Researcher: The target is an RNA methyltransferase from Pentapetalae, possibly just one domain of it.

Target sequence: MGFTHRESGTMLGAPKQFLSVTKWIHLNWGDDGLISLFTKIWRLLHPGGVFVLEPQPWESYEKNRRVSETTASNYRSIMFRPESFQEILLDKIGFRMVEDVTSGLSDTRTGFDRPIFAFYK

Starting nanobody, numbered sequentially: QVQLVESGGGLVQPGGSLRLSCVDSRSISDSLRLNWYRQAPGKERELVAALLIFDIPFYADSVKGRFTISRDNAKNTVYLQMRDLKPEDTAVYYCNLRPNFSPKEGPWGQGTQVTVSS

Structure prediction before any mutation:
């Protein structure tokens, strides 16, 4: 079984500062950074391994777009918004399957958590 | 001084095809992100296609399935193959080459006009 990684944390209850690693790489390094991150995760997984992702919404990118001149520039030029991450991971990076695991992994106090996906190598 | 030369534009009927070319005085390499933009009159310049790190392609939704970006490093050339052209594809098309991970867009050439009209 592979090691899991989530944008909102690698385990349930992860600290909030780890919830946005994918977003901050994406804002600081653009789409090349996003692709490099996803490619590296895929390469580090053993066959049958899993990558767990809770994508940050575009609104979260908007709120943080002006942290630096670099993040502002990247925000304006980002092509791969979070809603396209599933397509990228499957069609371009090379994960074979995806499973919506929201009900099994999210904080369920009210049932309105963001989608959480498991991508299988 | 960077010299980007776009070519291959022209007048074409709806449903037609064109292949745009972009030649740069610099060597094209895997360390460069390759982009095609377009700008219609009165509109902002928009990204149409890109070839990102590891040759991962991006296409704007309006052109997916119709346009293909590619490169030939030996010829120092970037291509945009356009098929099934529509009137809304009418614009000046610009290529842009920049270092991977760079947030900066320019510099820009003069572009090549594509007009899709019956």
């Amino acid at each position: 079984m592979g090691f899991t990684h989530r944008e909102s944390g690698t385990m349930l209850g992860a600290p909030k500062q780890f919830l946005s690693v994918t977003k901050w790489i994406h804002l600081n390094w653009g789409d090349d950074g996003l692709i490099s991150l996803f490619t590296k995760i895929w390469r580090l997984l053993h066959p049958g391994g899993v990558f767990v992702l809770e994508p940050q919404p575009w609104e979260s990118y908007e709120k943080n777009r002006r942290v630096s001149e670099t993040t502002a520039s990247n925000y304006r030029s980002i092509m791969f918004r979070p809603e396209s991450f599933q397509e990228i991971l499957l069609d371009k990076i090379g994960f074979r399957m995806v499973e919506d695991v929201t009900s099994g992994l999210s904080d369920t106090r009210t049932g309105f958590d963001r989608p959480i996906f498991a991508f299988y190598k | 001084q960077v010299q980007l030369v776009e070519s291959g534009g022209g007048l074409v009927q709806p449903g037609g095809s064109l292949r745009l070319s972009c030649v740069d005085s610099r060597s094209i390499s895997d360390s460069l992100r390759l982009n095609w933009y377009r700008q219609a009159p009165g509109k902002e310049r928009e990204l149409v296609a890109a070839l990102l790190i590891f040759d991962i392609p991006f296409y704007a939704d309006s052109v997916k399935g119709r346009f293909t970006i590619s490169r030939d490093n030996a010829k120092n050339t970037v291509y945009l193959q356009m098929r099934d052209l529509k009137p809304e594809d009418t614009a000046v098309y610009y290529c842009n080459l920049r270092p991977n991970f760079s947030p900066k867009e320019g510099p820009w050439g003069q572009g090549t006009q594509v007009t899709v009209s019956s």

Modeller: The structures and all effects on binding are computed, so they are presumably sensible estimates, but none is a measurement.

Researcher: What happens with L52E and F54Y together in the nanobody's CDR2?

Modeller: The calculation strongly disfavors the pair, and the starting design remains the incumbent, the best so far. L52 packs against the target's D31, M79 and F80, and F54 against its T39, but the variant has no reliable pose. Glutamate beside an aspartate and hydrophobic side chains is a plausible culprit, though neither mutation is isolated.

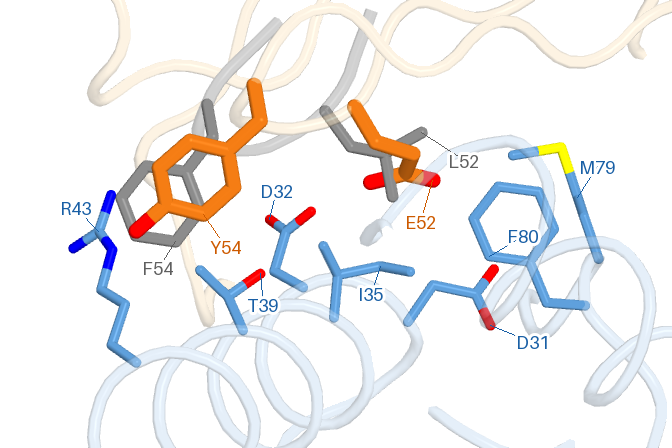
L52E and F54Y near target D31, T39, M79 and F80, with old side chains gray, new ones orange and target residues blue. The close-ups each come from a single predicted structure, whose polar contacts are dashed; the description keeps to bonds found in a majority of the models.

Researcher: And E105K, in CDR3?

Modeller: The calculation is indifferent, so the incumbent stays. Both side chains only graze target S77, which may explain why reversing the charge matters so little here.

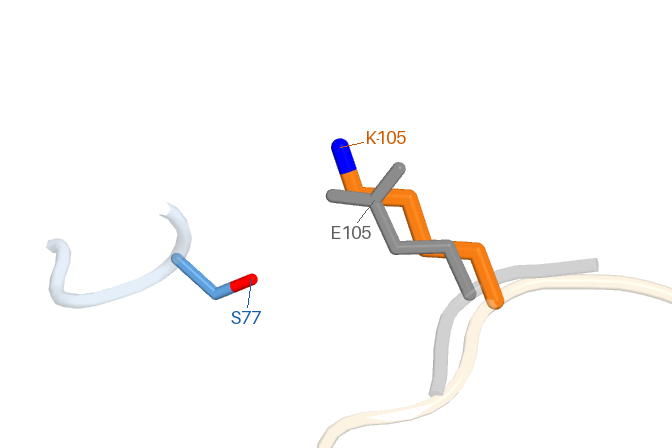
E105K beside target S77.

Researcher: What about F54P?

Modeller: It is heavily disfavored and dropped. The phenylalanine rests on target T39, whereas proline leaves no trustworthy pose. Proline restricts the backbone and lacks an amide hydrogen, so it may distort CDR2.

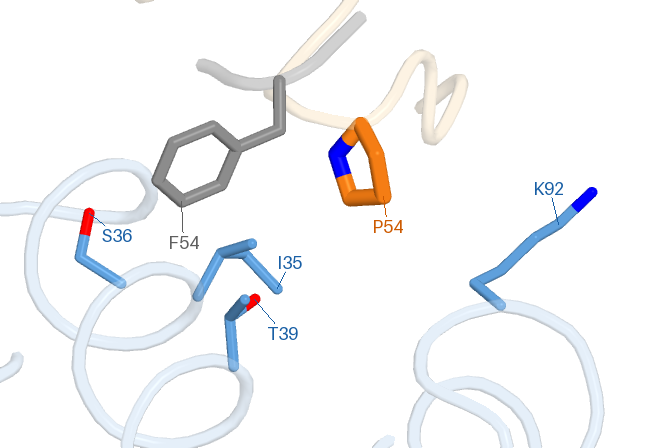
F54P with target I35, S36, T39 and K92.

Researcher: How does A50M fare?

Modeller: The calculation comes down hard against it, so alanine stays. This CDR2 residue packs against target M79, and with methionine the complex cannot be placed with confidence. There is probably too little room for a long side chain.

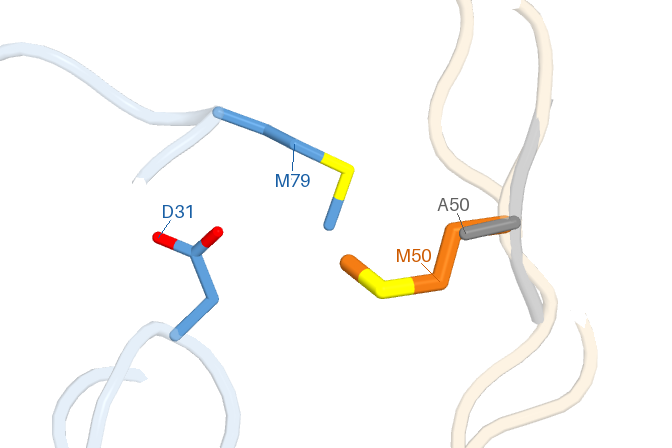
A50M near target D31 and M79, with the variant laid onto the earlier design's pose.

Researcher: What does L52F do?

Modeller: It is neither favored nor disfavored, and leucine is retained. The ring keeps leucine's contacts with target D31, M79 and F80 and adds I35, while the nanobody's A50 loses M79. The site appears to accept a larger hydrophobic residue without rewarding it.

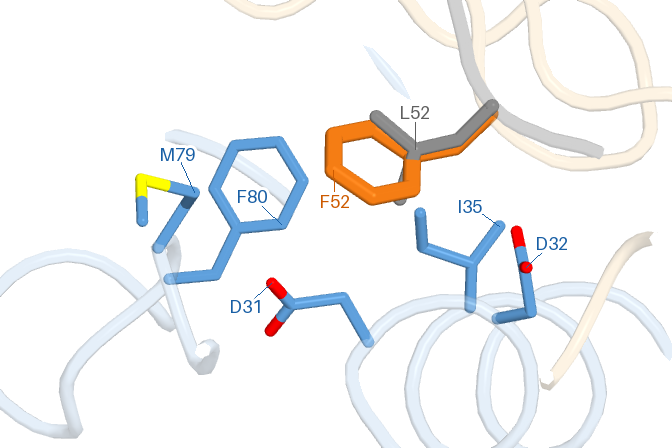
L52F among target D31, D32, I35, M79 and F80.

Researcher: What about F58M in CDR2 with P103G in CDR3?

Modeller: This variant is strongly favored by the calculation and becomes the incumbent. M58 keeps phenylalanine's packing on target M79 and F80 and also reaches I88. Where P103 rested against target S73, G103 makes backbone hydrogen bonds to S73 and N74. A flexible methionine may fit the hydrophobic patch better, and glycine frees the backbone, but the credit cannot be divided.

The interface also shifts. The nanobody's R33, in CDR1, gains a salt bridge to target D31 and a hydrogen bond to the backbone of S77, and its framework L47 now packs on S77. Meanwhile its L52 leaves target M79 and F80, and its F101 loses a backbone hydrogen bond to target D32.

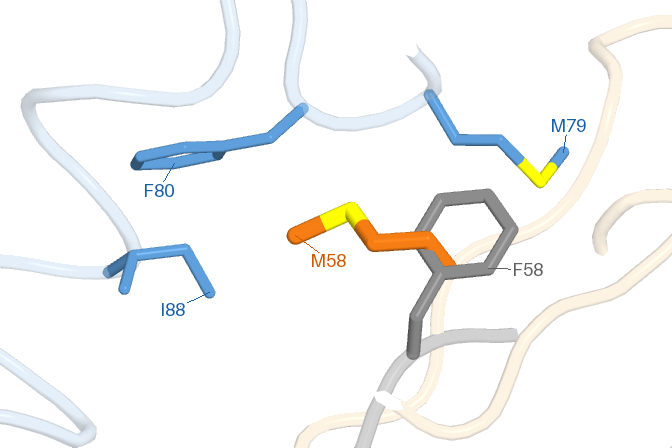
F58M against target M79, F80 and I88.

Researcher: How about S31N in CDR1 together with F54L?

Modeller: The calculation favors them, and both pass into the new incumbent. Nanobody residue 31 has no stable target contact either way, and L54 only brushes target I35 and T39, where phenylalanine packed. The nanobody's N100 gains a hydrogen bond to target D32. That might help, but the contacts at the mutated positions don't explain the gain.

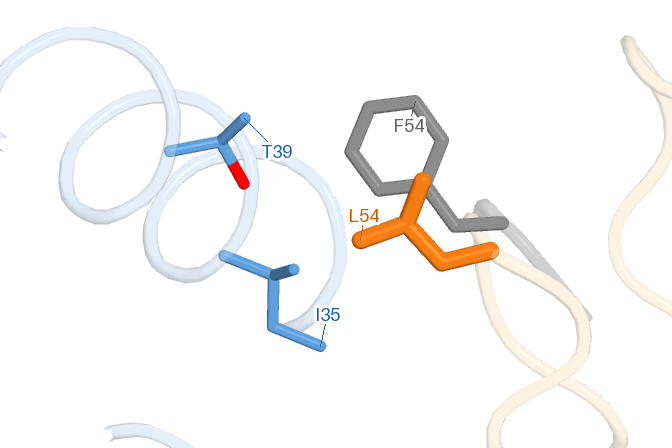
F54L beside target I35 and T39.

Researcher: What comes of L52G?

Modeller: It is disfavored, so L52 stays. Leucine packs on target D31 and I35, while glycine scarcely reaches D32. The nanobody's R33 also stops packing on target S77, and its M58 loses I88, suggesting that bulk at 52 supports the surrounding contacts.

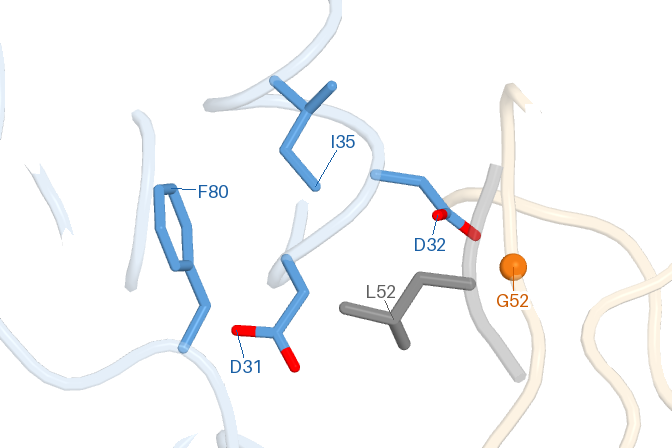
L52G with target D31, D32, I35 and F80.

Researcher: And reverting two positions, with N31S and M58F?

Modeller: That is sharply disfavored, leaving the incumbent in place. No dependable pose emerges. Since M58 packs on target M79, F80 and I88 and N31 has no lasting contact, I suspect position 58, although both changed.

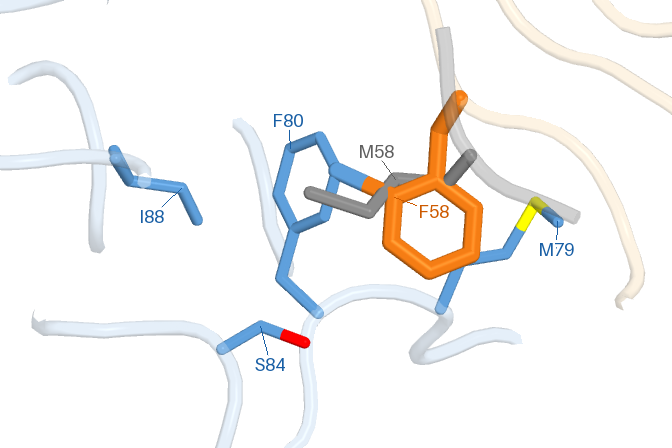
M58F near target M79, F80, S84 and I88.

Researcher: What about M58I with G103Q?

Modeller: The calculation strongly disfavors this pair, and neither is kept. The incumbent has M58 on the hydrophobic patch and a backbone hydrogen bond from G103 to target S73, while the variant's placement is uncertain. Branched isoleucine may fit poorly, or glutamine may crowd the loop.

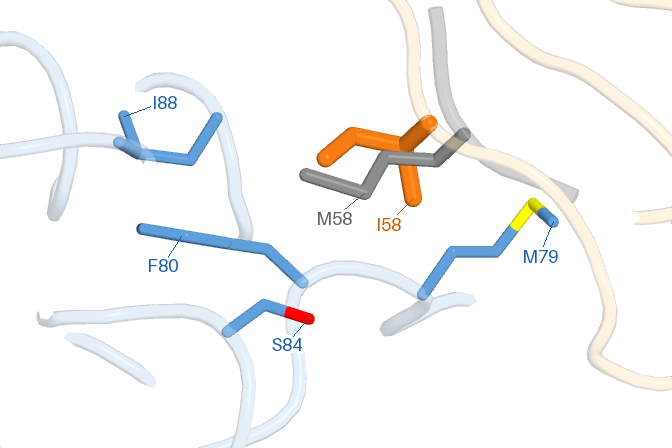
M58I near target M79, F80, S84 and I88.

Researcher: How does L52K turn out?

Modeller: Heavily disfavored, so leucine remains. Its packing on target D31 and I35 gives way to no credible pose. Lysine might seem a good partner for the aspartate, but the cost of burying a charge probably outweighs any attraction.

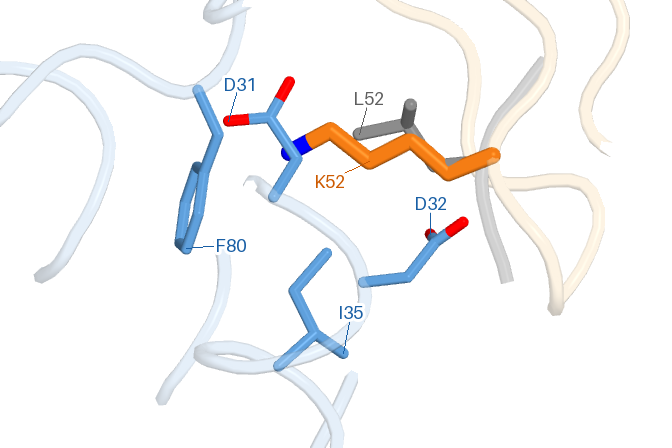
L52K near target D31, D32, I35 and F80, with the variant laid onto the earlier design's pose.

Researcher: What if L54F and M58F restore both phenylalanines?

Modeller: The variant is strongly disfavored and set aside. F54 packs on target T39, and F58 keeps M79 and F80 but misses I88. The nanobody's R33 loses its salt bridge to target D31 and its contacts with S77. Both variants that restore F58 fare badly, which points to methionine mattering, without isolating it.

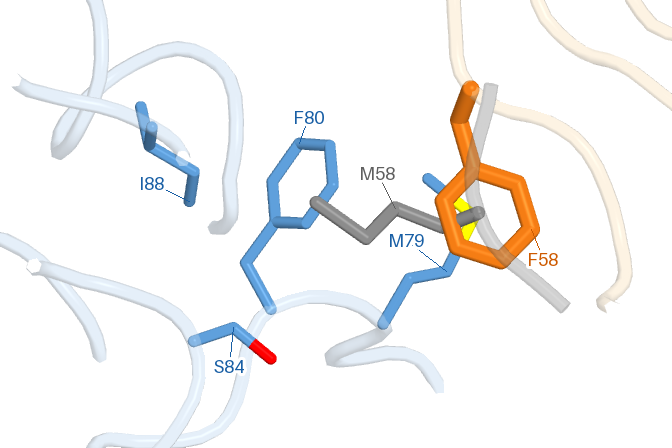
M58F with target M79, F80, S84 and I88.

Researcher: And F101W with G103P, both in CDR3?

Modeller: The calculation sees little difference, and the incumbent holds. F101 packs on target D32 and G33, whereas tryptophan finds no steady contact. P103 trades the backbone hydrogen bond to target S73 for packing, and the nanobody's N100 loses its hydrogen bond to target D32. Those losses don't explain the even outcome, but tolerance of proline hints that the earlier large gain owes more to M58 than to G103.

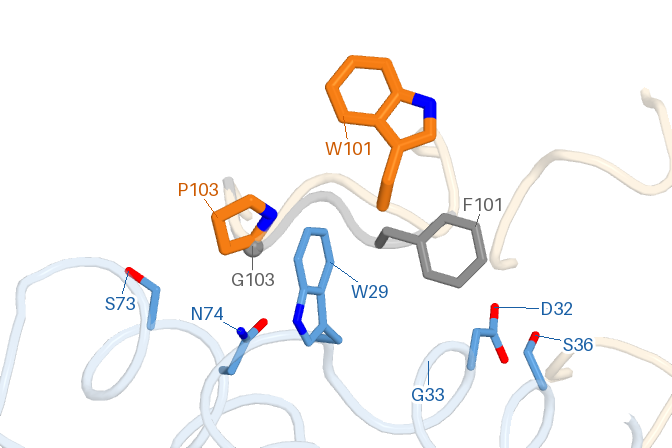
F101W and G103P near target W29, D32, G33, S73 and N74.

Researcher: What does N100R do?

Modeller: It is favored by the calculation and joins the incumbent. This CDR3 position still packs on target D32, but asparagine's hydrogen bond becomes a salt bridge. With only one mutation involved, charge pairing is a reasonable explanation for the better predicted binding.

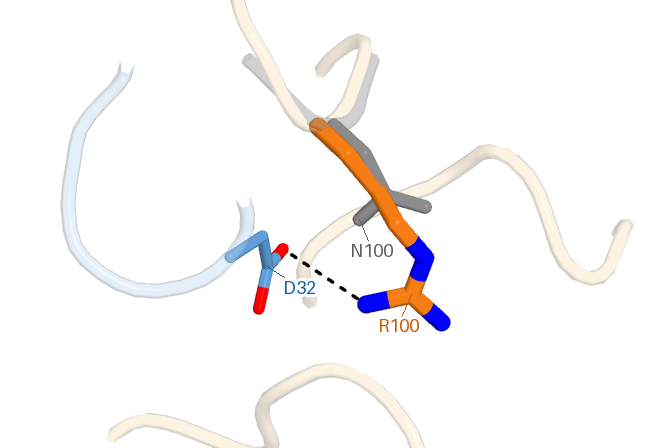
N100R beside target D32.

Researcher: How about L54Y with S102T?

Modeller: The calculation has no preference, so neither is adopted. Y54 packs on target I35 and T39, which leucine only skims. In CDR3, residue 102 grazes target N74 either way, and G103 gains a backbone hydrogen bond to it. Extra contact here brings no evident benefit.

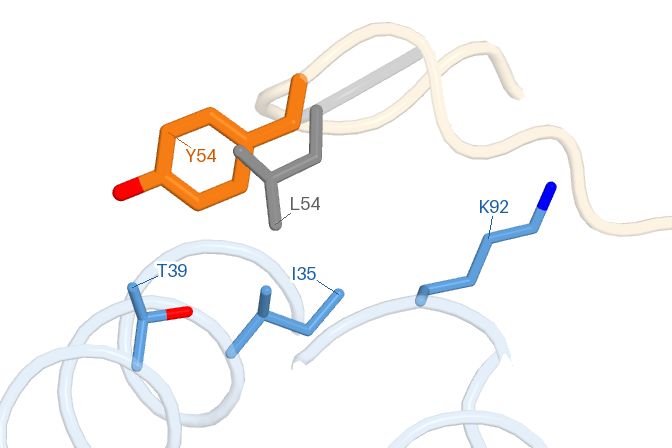
L54Y with target I35, T39 and K92.

Researcher: And I53L, in CDR2?

Modeller: It comes out level, and isoleucine stays. Both residues pack on target D32 and I35 and make a backbone hydrogen bond to D32. Leucine adds target S36, and the nanobody's L54 settles onto I35. The swap presumably preserves what matters.

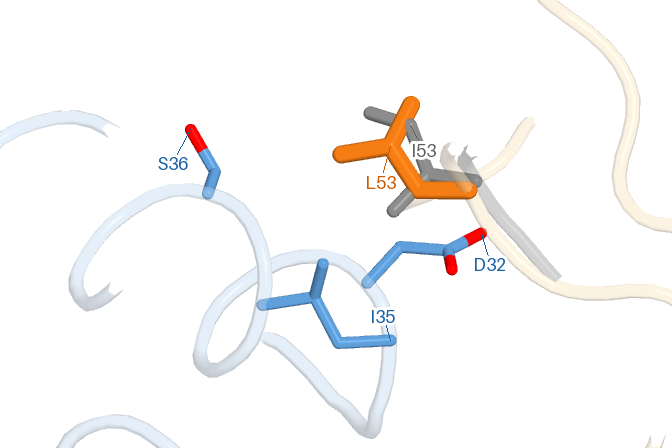
I53L against target D32, I35 and S36.

Researcher: What about R33V with L54W?

Modeller: The calculation disfavors this by a wide margin, so the incumbent stands. Valine hardly touches target D32 and gives up arginine's salt bridge to D31 and its contacts with S77. W54 packs on target I35 and T39, but the nanobody's I56 loses I88. Losing arginine is the likelier cause, though tryptophan's bulk may contribute.

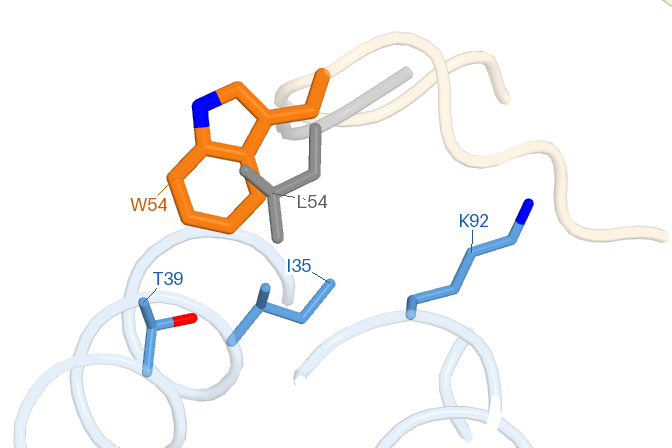
L54W with target I35, T39 and K92.

Researcher: And R33A with I53M?

Modeller: That pair is disfavored and not carried forward. Alanine likewise forfeits the links to target D31 and S77. M53 keeps its backbone hydrogen bond and packing with target D32 but loses I35, which the nanobody's L54 picks up. Its R98 also loses a hydrogen bond to target S77. Both variants lacking R33 suffer, suggesting it matters, though each carries another mutation.

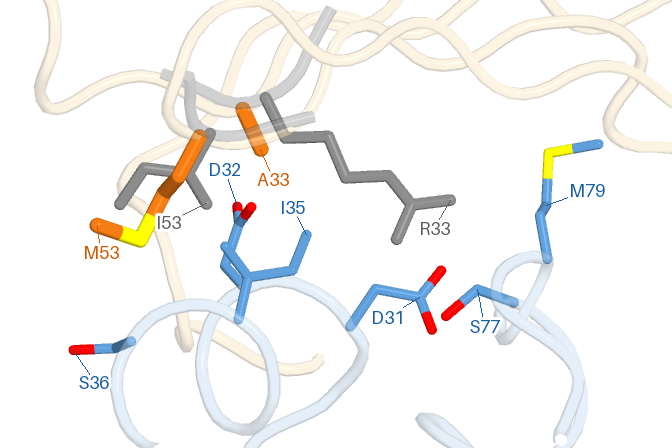
I53M and R33A near target D31, D32, I35, S77 and M79.

Researcher: Which design is best overall?

Modeller: The incumbent carrying S31N, F54L, F58M, N100R and P103G. The calculation strongly favors it over the start, and its predicted interface is confident.

Final sequence: QVQLVESGGGLVQPGGSLRLSCVDSRSISDNLRLNWYRQAPGKERELVAALLILDIPMYADSVKGRFTISRDNAKNTVYLQMRDLKPEDTAVYYCNLRPRFSGKEGPWGQGTQVTVSS

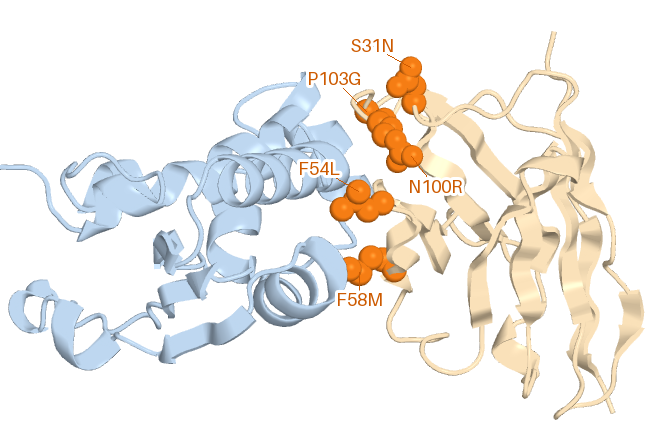
The final complex, with the target pale blue, the nanobody pale orange and side chains that differ from the start as orange spheres.

Researcher: What does this target want from a binder?

Modeller: The predictions favor arginines at nanobody positions 33 and 100, paired with target D31 and D32, and methionine at 58, spanning target M79, F80 and I88. Of these, only R100 is isolated by a single mutation. They also favor a hydrophobic residue at 52, leucine or phenylalanine, with isoleucine or leucine at 53 against target D32 and I35. The nanobody's L47 and I56 add packing on target M79 and I88 respectively, while its CDR3 hydrogen-bonds to target S73 and S77. Positions 101 to 103 and 105 seem more forgiving, even though E105 ends up in a salt bridge with target R76.

The predictions argue against charge or glycine at 52, methionine's bulk at 50, proline at 54 and, less directly, restoring F58 or removing R33. Added contacts alone are no guarantee of better predicted binding.